The site on MazF, a bacterial mRNA interferase, poses a problem of mixed chemistry: its loops carry charged and polar side chains, while the neighbouring strands offer patches of proline, valine and isoleucine. A binder has to cover the nonpolar surface without leaving buried polar groups unpaired. The binder here is a nanobody, and both chains are numbered sequentially, with no antibody scheme. All structures and binding outcomes are computer predictions, and none is measured.

Target sequence: MVKRGDIISAVLPGDYGKPRPVLVVQSDLFDQHPSVTVLPITSHMVDAPLFRLSLDPERTGLNRPSQVMIDKATTIARKRLVQPIGRMPEDDMLRLNRLLAVFMGIVT

Starting nanobody: QVQLQESGGGLVQAGGSLRLSCAASGNLSEYDDVGWYRQAPGKERELVAGIFSGGFLRYADSVKGRFTISRDNAKNTVYLQMNSLKPEDTAVYYCAVDPDYSSPYGSEDSYWGQGTQVTVSS

Computed backbone of the complex, before any changes:
């Protein structure tokens, strides 16, 4: 069962069918919904702390230092999820929640 | 910077076979993600076959059981064996590599070859 905080390889629109890691951010209250909202993860590191959250590969199951792309939320069909990778550490998820709330305009 | 050169394309009758090769100018072992993509006239480029991080293989549904991707890091080469070819396999085939998932979502940062034409006659 896919849960909020899971890191999963997925095929996003525009990637020509190439899978990439994504972070599930959809609430588990909606786990019966046929689609899922995710944030892409990239290994292309930039210094943009309002839009990027850095992840440690040793704590996440990722292959290398990576960043969650806060500004690129995407909703996809659940069948586009391909392969489990790992989970977000709890402390990183708390930081993510704050960044996402700011980006989405929920808090100031 | 890696440069990629595809070869092995051509004209073939339906039911035939081709083996595509993709020669890399650099050390292919630095690239966890390798793949073959194709683009037919008027269609979007699509993944045909890929070898991704952890050795995970992925094939397009339309080619499963007919095509096989492999890589030989000692020869810096990626291969695509194409069997039981059909006219709908007609396309330009591109090789691409990525160190992992370094390309931003919606980006063109993967390293691509120039392509090789495959034409399957009925």
């Amino acid at each position: 069962m896919v849960k909020r905080g899971d890191i999963i390889s997925a095929v996003l629109p525009g990637d020509y069918g190439k899978p990439r890691p994504v972070l599930v951010v959809q609430s588990d209250l909606f786990d019966q919904h046929p689609s899922v909202t995710v944030l892409p993860i990239t290994s292309h590191m930039v210094d943009a702390p309002l839009f990027r959250l850095s992840l440690d590969p040793e704590r996440t199951g990722l292959n290398r230092p990576s960043q969650v792309m806060i500004d690129k939320a995407t909703t996809i069909a659940r069948k586009r999820l391909v392969q489990p990778i790992g989970r977000m550490p709890e402390d990183d998820m708390l930081r993510l929640n704050r960044l996402l709330a700011v980006f989405m305009g929920i808090v100031t | 910077q890696v440069q990629l050169q595809e070869s092995g394309g051509g004209l073939v009758q339906a039911g035939g076979s081709l083996r595509l090769s993709c020669a890399a100018s650099g050390n292919l072992s630095e690239y966890d993600d390798v793949g073959w993509y194709r683009q037919a006239p008027g269609k979007e480029r699509e993944l045909v076959a890929g070898i991704f991080s952890g050795g995970f293989l992925r094939y397009a549904d339309s080619v499963k059981g007919r095509f096989t991707i492999s890589r030989d890091n000692a020869k810096n080469t990626v291969y695509l064996q194409m069997n039981s070819l059909k006219p709908e396999d007609t396309a330009v085939y591109y090789c691409a590599v990525d160190p992992d998932y370094s390309s931003p979502y919606g980006s063109e940062d993967s390293y691509w070859g120039q392509g090789t034409q495959v034409t399957v006659s009925s």

The starting design is the first baseline. Its CDR1 aspartates pair with the target's K18 and R64, CDR2 lies against P19, V82 and Q83, and CDR3 runs along R20, P21 and I41 to S43. Framework residues cradle the target's Y16. Mutations always refer to the binder.

The first variant combines S102A and Y105L in CDR3. The backbone of S102 hydrogen-bonds to the target's T42, while Y105 only grazes D15, R20 and their surroundings. The pair is expected to improve binding and becomes the baseline. A102 rests against T42 and bonds through its backbone to R20, and L105 settles onto D15, Y16 and K18. Leucine may fit that loop more snugly than tyrosine, though either mutation could be responsible.

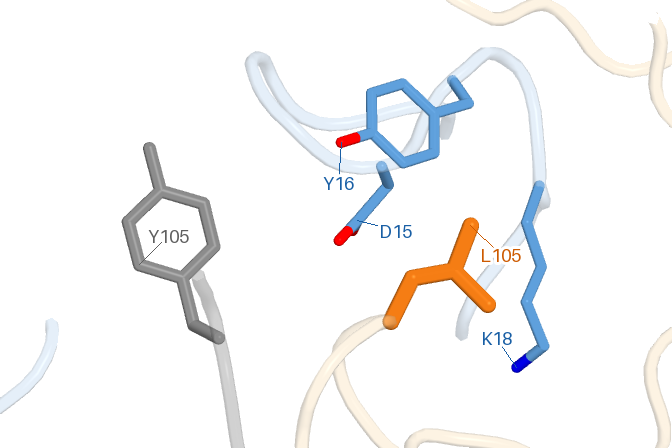
Y105L beside the target's D15, Y16 and K18, old binder overlaid on the new pose, with the old side chain gray, the new one orange and target residues blue. Each close-up shows one of several predicted models, with close polar atoms joined by dashes; the text counts only contacts that most of the models share.

A102S and L105F revisit the same positions, where alanine meets the target's R20 and T42 and leucine meets the D15 loop. As a result of these mutations, predicted affinity decreases. No reliable pose emerges to explain it. Since the starting design docks with serine at 102, the phenylalanine is the more natural suspect.

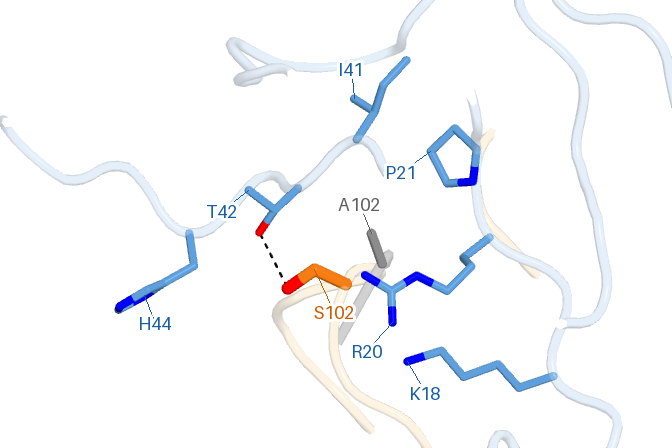
A102S among the target's K18, R20, P21, I41, T42 and H44.

Next come D33W, P99F and A102E. In CDR1, D33 forms a salt bridge with the target's K18; in CDR3, the P99 backbone bonds to R64 and A102 sits against T42. The complex bearing these mutations is likely far looser than the baseline. It cannot be modelled with confidence, so lost charge pairing and crowding by three larger side chains are only possibilities.

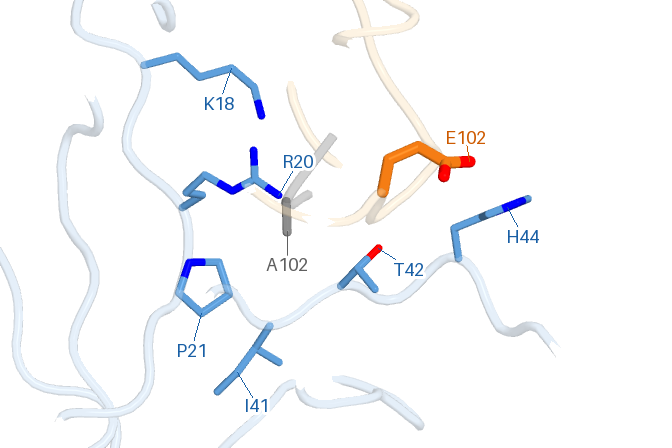
A102E near the target's R20, P21, I41 and T42, with the variant overlaid on the earlier pose.

G54Q and F56T in CDR2 are tried with P99H. G54 skims the target's N63, F56 leans on Q83, and P99 has its backbone bond to R64. Binding-wise, the variant is predicted to be about unchanged, and the baseline stays. Q54 gains a hydrogen bond to N63, but T56 makes no lasting contact and H99 only brushes R64. The gains and losses may simply cancel.

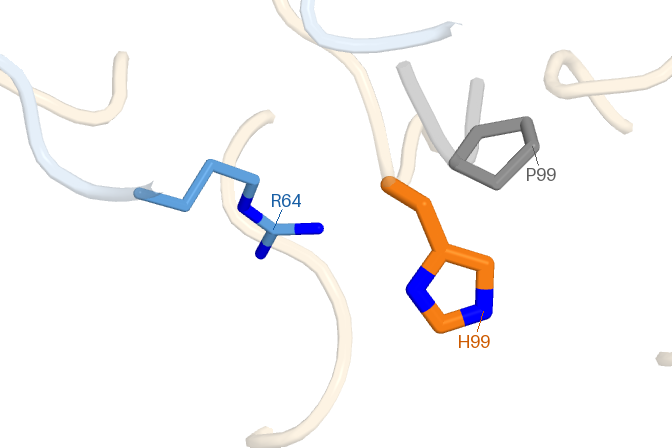
P99H next to the target's R64.

Another variant joins S53I and G55R in CDR2 with Y101W in CDR3. S53 hydrogen-bonds to the target's N63, and G55 has no regular partner. Y101 lies among P21, S43, L62 and R64, with bonds to S66 and K18. Introduce all three and what you get is a predicted improvement in binding, so they enter the baseline.

I53 now covers R20 and P21, R55 bonds to the G61 backbone, and W101 extends its packing to I41 and S66. The binder's F56 also reaches I85. Burying more nonpolar surface plausibly outweighs the accompanying loss of framework contacts with Y16, although no single mutation can be credited.

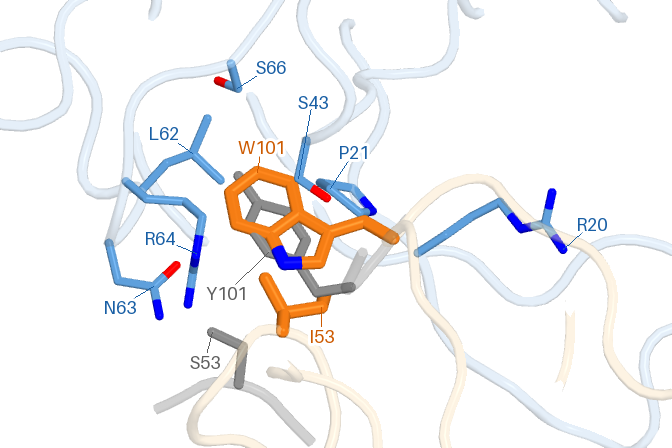
Y101W and S53I with the target's R20, P21, S43, L62, N63, R64 and S66.

D98N and G106D both fall in CDR3, where D98 makes a second salt bridge to the target's K18 and G106 is at the fringe of Y16. By prediction, this variant will gain affinity for the target, and it takes over as the baseline. N98 still lies against K18, and D106 makes no consistent contact. The binder's Y37, R45 and L47 regain their hold on Y16. With D33 already pairing with the lysine, a second carboxylate may be unnecessary.

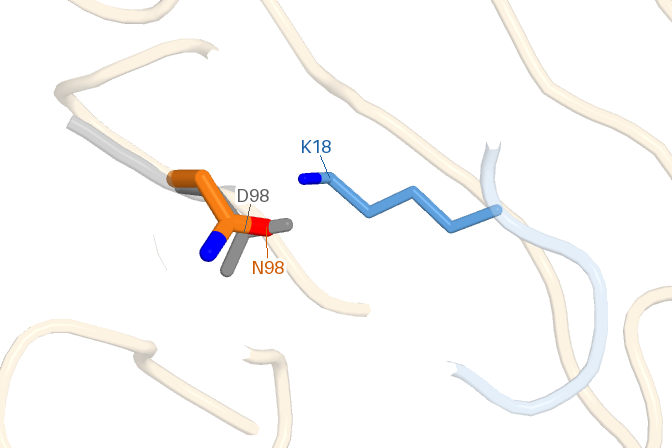
D98N beside the target's K18.

F56P and P104F alter a CDR2 ring that covers the target's Q83 and I85 and a CDR3 proline that scarcely meets D15 and R20. Together they are expected to weaken binding greatly. F104 picks up D15 and Y16, but P56 leaves the target, and the binder's I53 and R58 lose P21 and V82. Threonine at 56 was tolerated in an earlier setting, so proline may be distorting CDR2 as well as removing the ring.

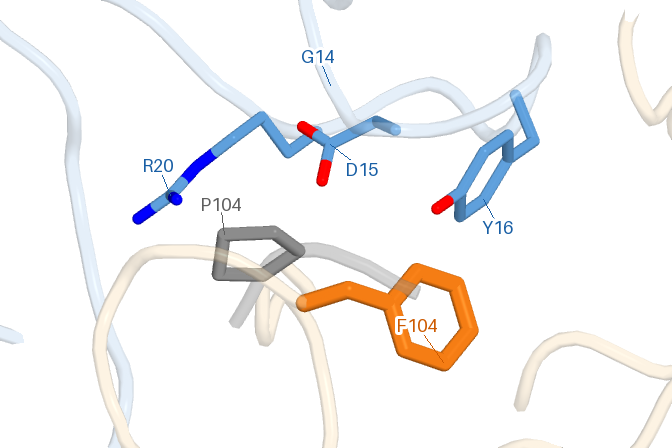
P104F near the target's G14, D15, Y16 and R20.

D100W and P104V follow in CDR3. D100 hydrogen-bonds to the target's T42 and S43 and lies against H44, while P104 makes only glancing contact. As a result of the pair, predicted affinity decreases sharply. W100 spreads over P21, I41, T42, S43 and S66, and V104 reaches the D15 loop. However, the binder's W101 loses I41 and its bond to K18, and A102 loses T42. The new tryptophan probably competes with its neighbour while giving up well-matched polar contacts.

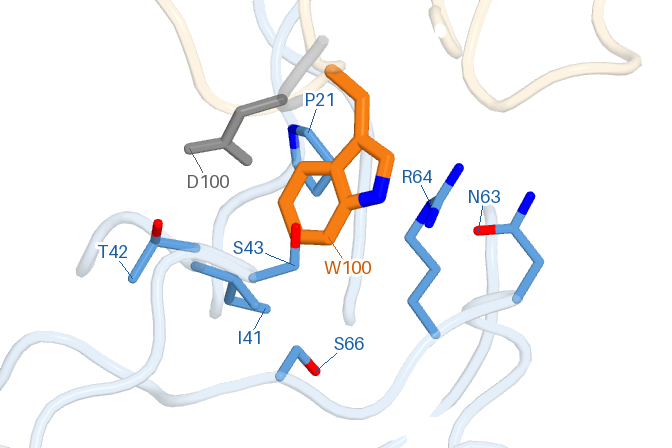
D100W against the target's P21, I41, T42, S43 and S66, with the old binder overlaid on the new pose.

The next pair is D32E in CDR1 and L105N in CDR3. D32 is salt-bridged to the target's R64, and L105 covers Y16 and K18 with a backbone bond to D15. The complex bearing these mutations is likely looser than the baseline. E32 keeps the salt bridge. N105 bonds to G14 and Y16 but leaves K18, as does the binder's N98, and D100 loses bonds to T42 and S43. The new hydrogen bonds seem a poor trade for leucine's nonpolar cover.

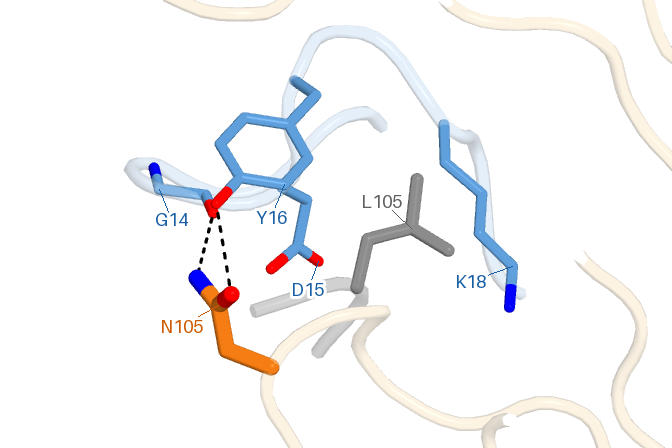
L105N with the target's G14, D15, Y16 and K18.

Y31D in CDR1 and S103A in CDR3 change two peripheral residues: Y31 has no persistent contact, and S103 just grazes the target's K18. Binding-wise, this variant is predicted to be improved, and it becomes the baseline. D31 lies against R64, while A103 stays clear of the target. The binder's I53 adds I85 and P99 bonds to S43, though a few other CDR3 contacts go. Extra negative charge near the arginine may help, even without a new salt bridge.

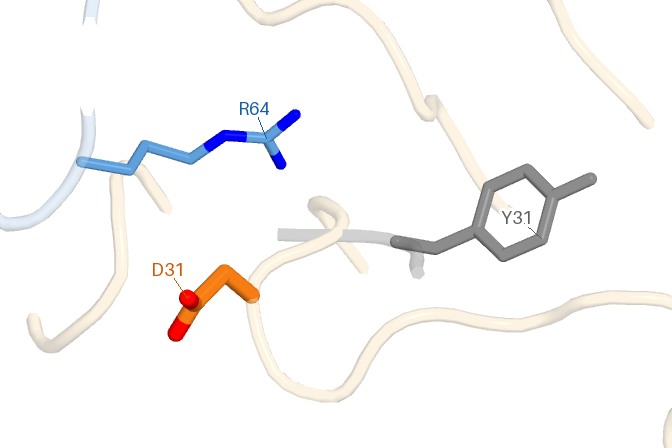
Y31D beside the target's R64, with the old binder overlaid on the new pose.

D33Y is then paired with L57T. D33 holds its salt bridge to the target's K18, and L57 in CDR2 has no stable contact. Introduce both and what you get is a steep predicted decline in binding. Y33 lies on K18 and P19 without pairing the charge, and T57 remains uninvolved. The binder's F52 loses K18, I53 loses R20 and L47 loses its backbone bond to Y16, suggesting that the ring unsettles the surrounding interface.

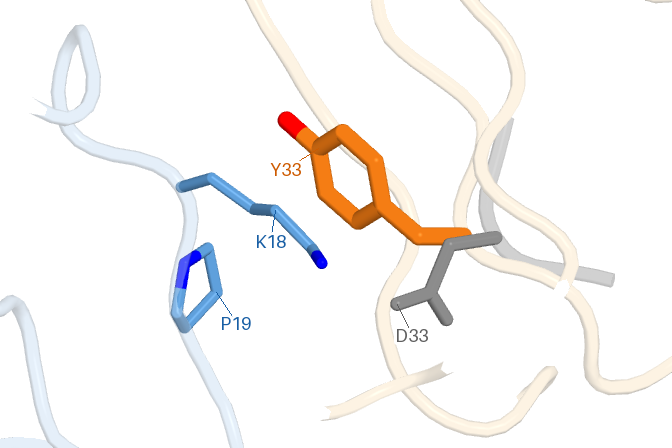
D33Y against the target's K18 and P19.

Another variant removes the same salt bridge with D33Y and adds D109Y, at a CDR3 position that makes no regular contact. The prediction is that it will lose much of its affinity for the target. Y109 finds a hydrogen bond to the target's H44, yet the same F52, I53 and L47 contacts disappear. The repeated pattern with a different partner mutation points to D33Y as the likely cause.

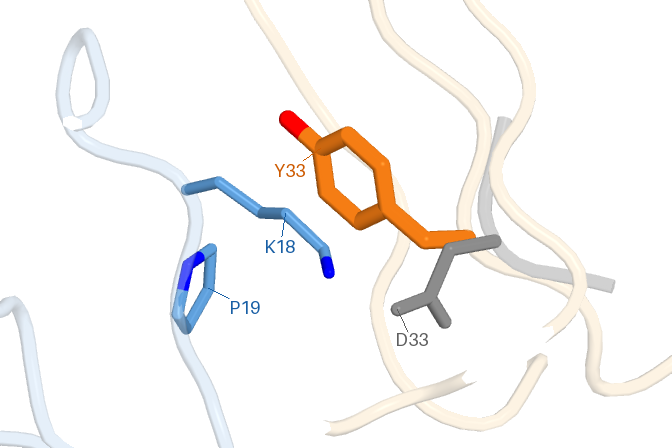
D33Y, in the variant with D109Y, beside the target's K18 and P19.

D33E, F52Y and L105V are all conservative. D33 pairs with the target's K18, F52 in CDR2 covers K18 and P19, and L105 lies along D15, Y16 and K18. The combination is expected to weaken binding greatly. Each replacement keeps the same partners, including the salt bridge, although E33 no longer packs against K18 and I53 loses R20. These small contact changes do not explain so large a drop.

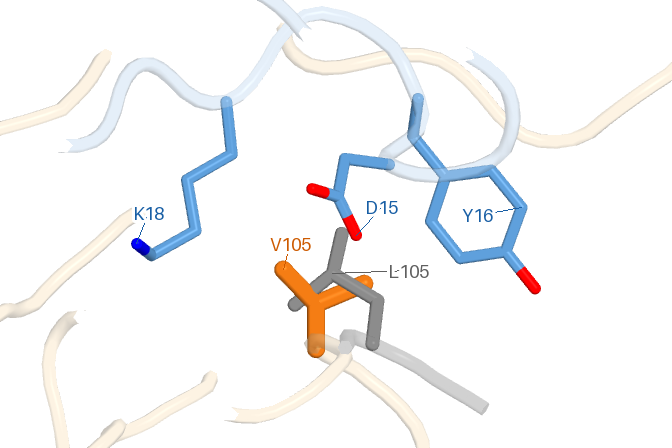
L105V with the target's D15, Y16 and K18.

F56I and R58L both lie in CDR2. F56 covers the target's Q83 and I85, and R58 bonds to the G17 backbone while resting on P19 and V82. As a result of these mutations, predicted affinity decreases. I56 retains both partners, but L58 keeps only P19. Leucine has neither arginine's reach nor its hydrogen-bond donors, which may account for the loss.

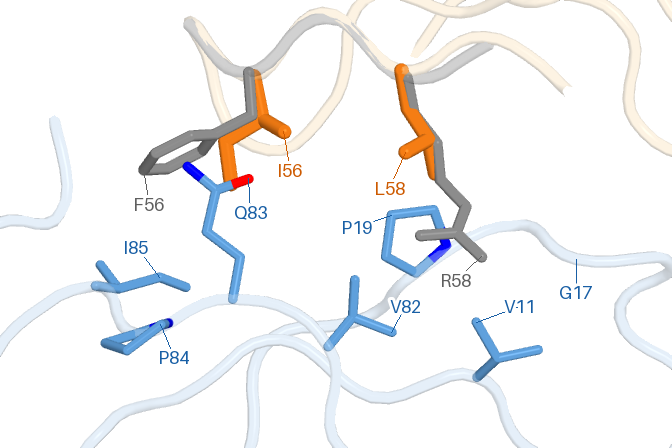
R58L and F56I near the target's G17, P19, V82, Q83 and I85.

D33R, R55Q and F56P replace the binder residues that respectively pair with the target's K18, bond to N63, and cover Q83 and I85. The complex bearing them is likely much looser than the baseline. No dependable pose is obtained. Arginine facing a lysine should be repulsive, and proline may again strain CDR2, but the effects cannot be separated.

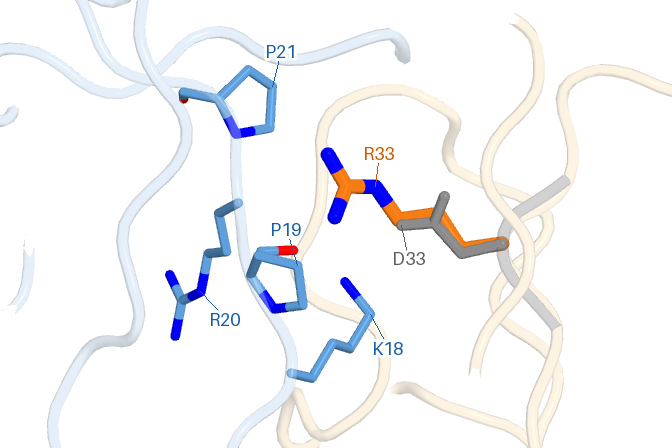
D33R near the target's K18, P19, R20 and P21, with the variant overlaid on the earlier pose.

F56P is also combined with N98G and L105D. F56 rests on the target's Q83 and I85, N98 on K18, and L105 on the D15 loop. Binding-wise, the variant is predicted to be severely impaired. The pose shifts: P56 and G98 fall out of contact, and D105 keeps only Y16, adding a hydrogen bond to it. The binder's D100 takes over the R64 salt bridge from D32, and I53 leaves R20 and P21. Lost packing and a carboxylate placed near D15 could both contribute.

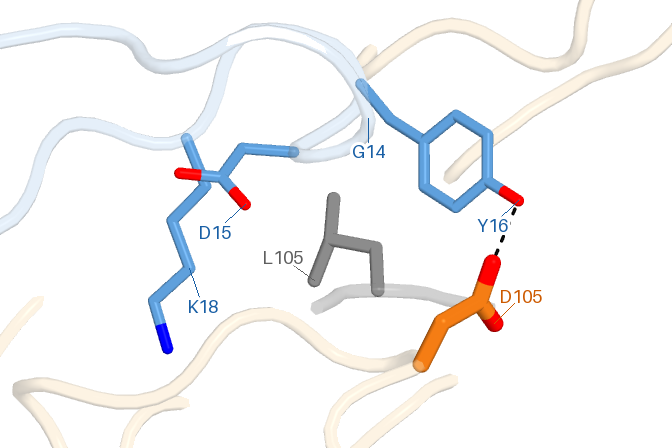
L105D among the target's G14, D15, Y16 and K18.

The best design overall is the baseline reached with Y31D and S103A, which also carries S53I, G55R, D98N, Y101W, S102A, Y105L and G106D. It has a confidently modelled interface and is predicted to bind far better than the start.

Final nanobody: QVQLQESGGGLVQAGGSLRLSCAASGNLSEDDDVGWYRQAPGKERELVAGIFIGRFLRYADSVKGRFTISRDNAKNTVYLQMNSLKPEDTAVYYCAVNPDWAAPLDSEDSYWGQGTQVTVSS

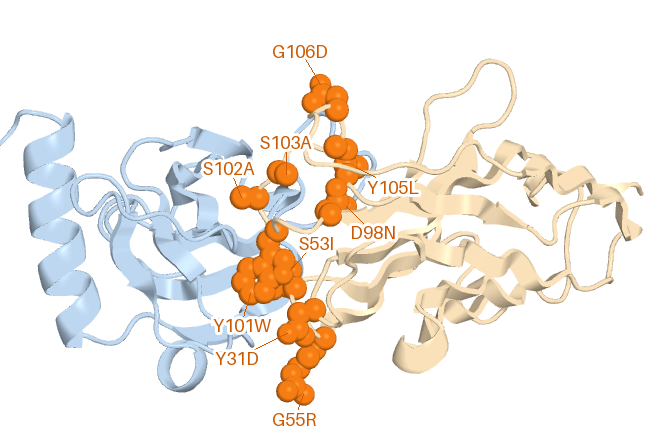
The whole final complex, with the target pale blue, the binder pale orange and the side chains that differ from the start as orange spheres.

Because mutations arrive in groups, the advice for each position is an inference. The predictions favor acidic residues facing the target's cations: aspartate at binder position 33 for K18, and aspartates at 31 and 32 for R64. Neutral asparagine suffices at 98, and D100 suits the polar edge formed by the target's T42, S43 and H44.

They also favor nonpolar cover around those polar contacts. The binder's W101 fits between the target's P21, L62 and R64, with a small alanine at 102, and L105 lies along D15, Y16 and K18. In CDR2, F52, I53 and F56 span the target's K18 to P21, Q83 and I85, while R55 and R58 donate hydrogen bonds to N63 and G17. The framework's Y37, R45, L47 and W112 hold the target's Y16.

The predictions disfavor replacing the binder's D33, above all with a bulky or positive residue, and placing proline at 56, tryptophan at 100 or leucine at 58. They also disfavor polar residues at 105, where even valine and phenylalanine appear only in variants predicted to bind less well. A new contact is most promising when it leaves the neighbouring ones in place.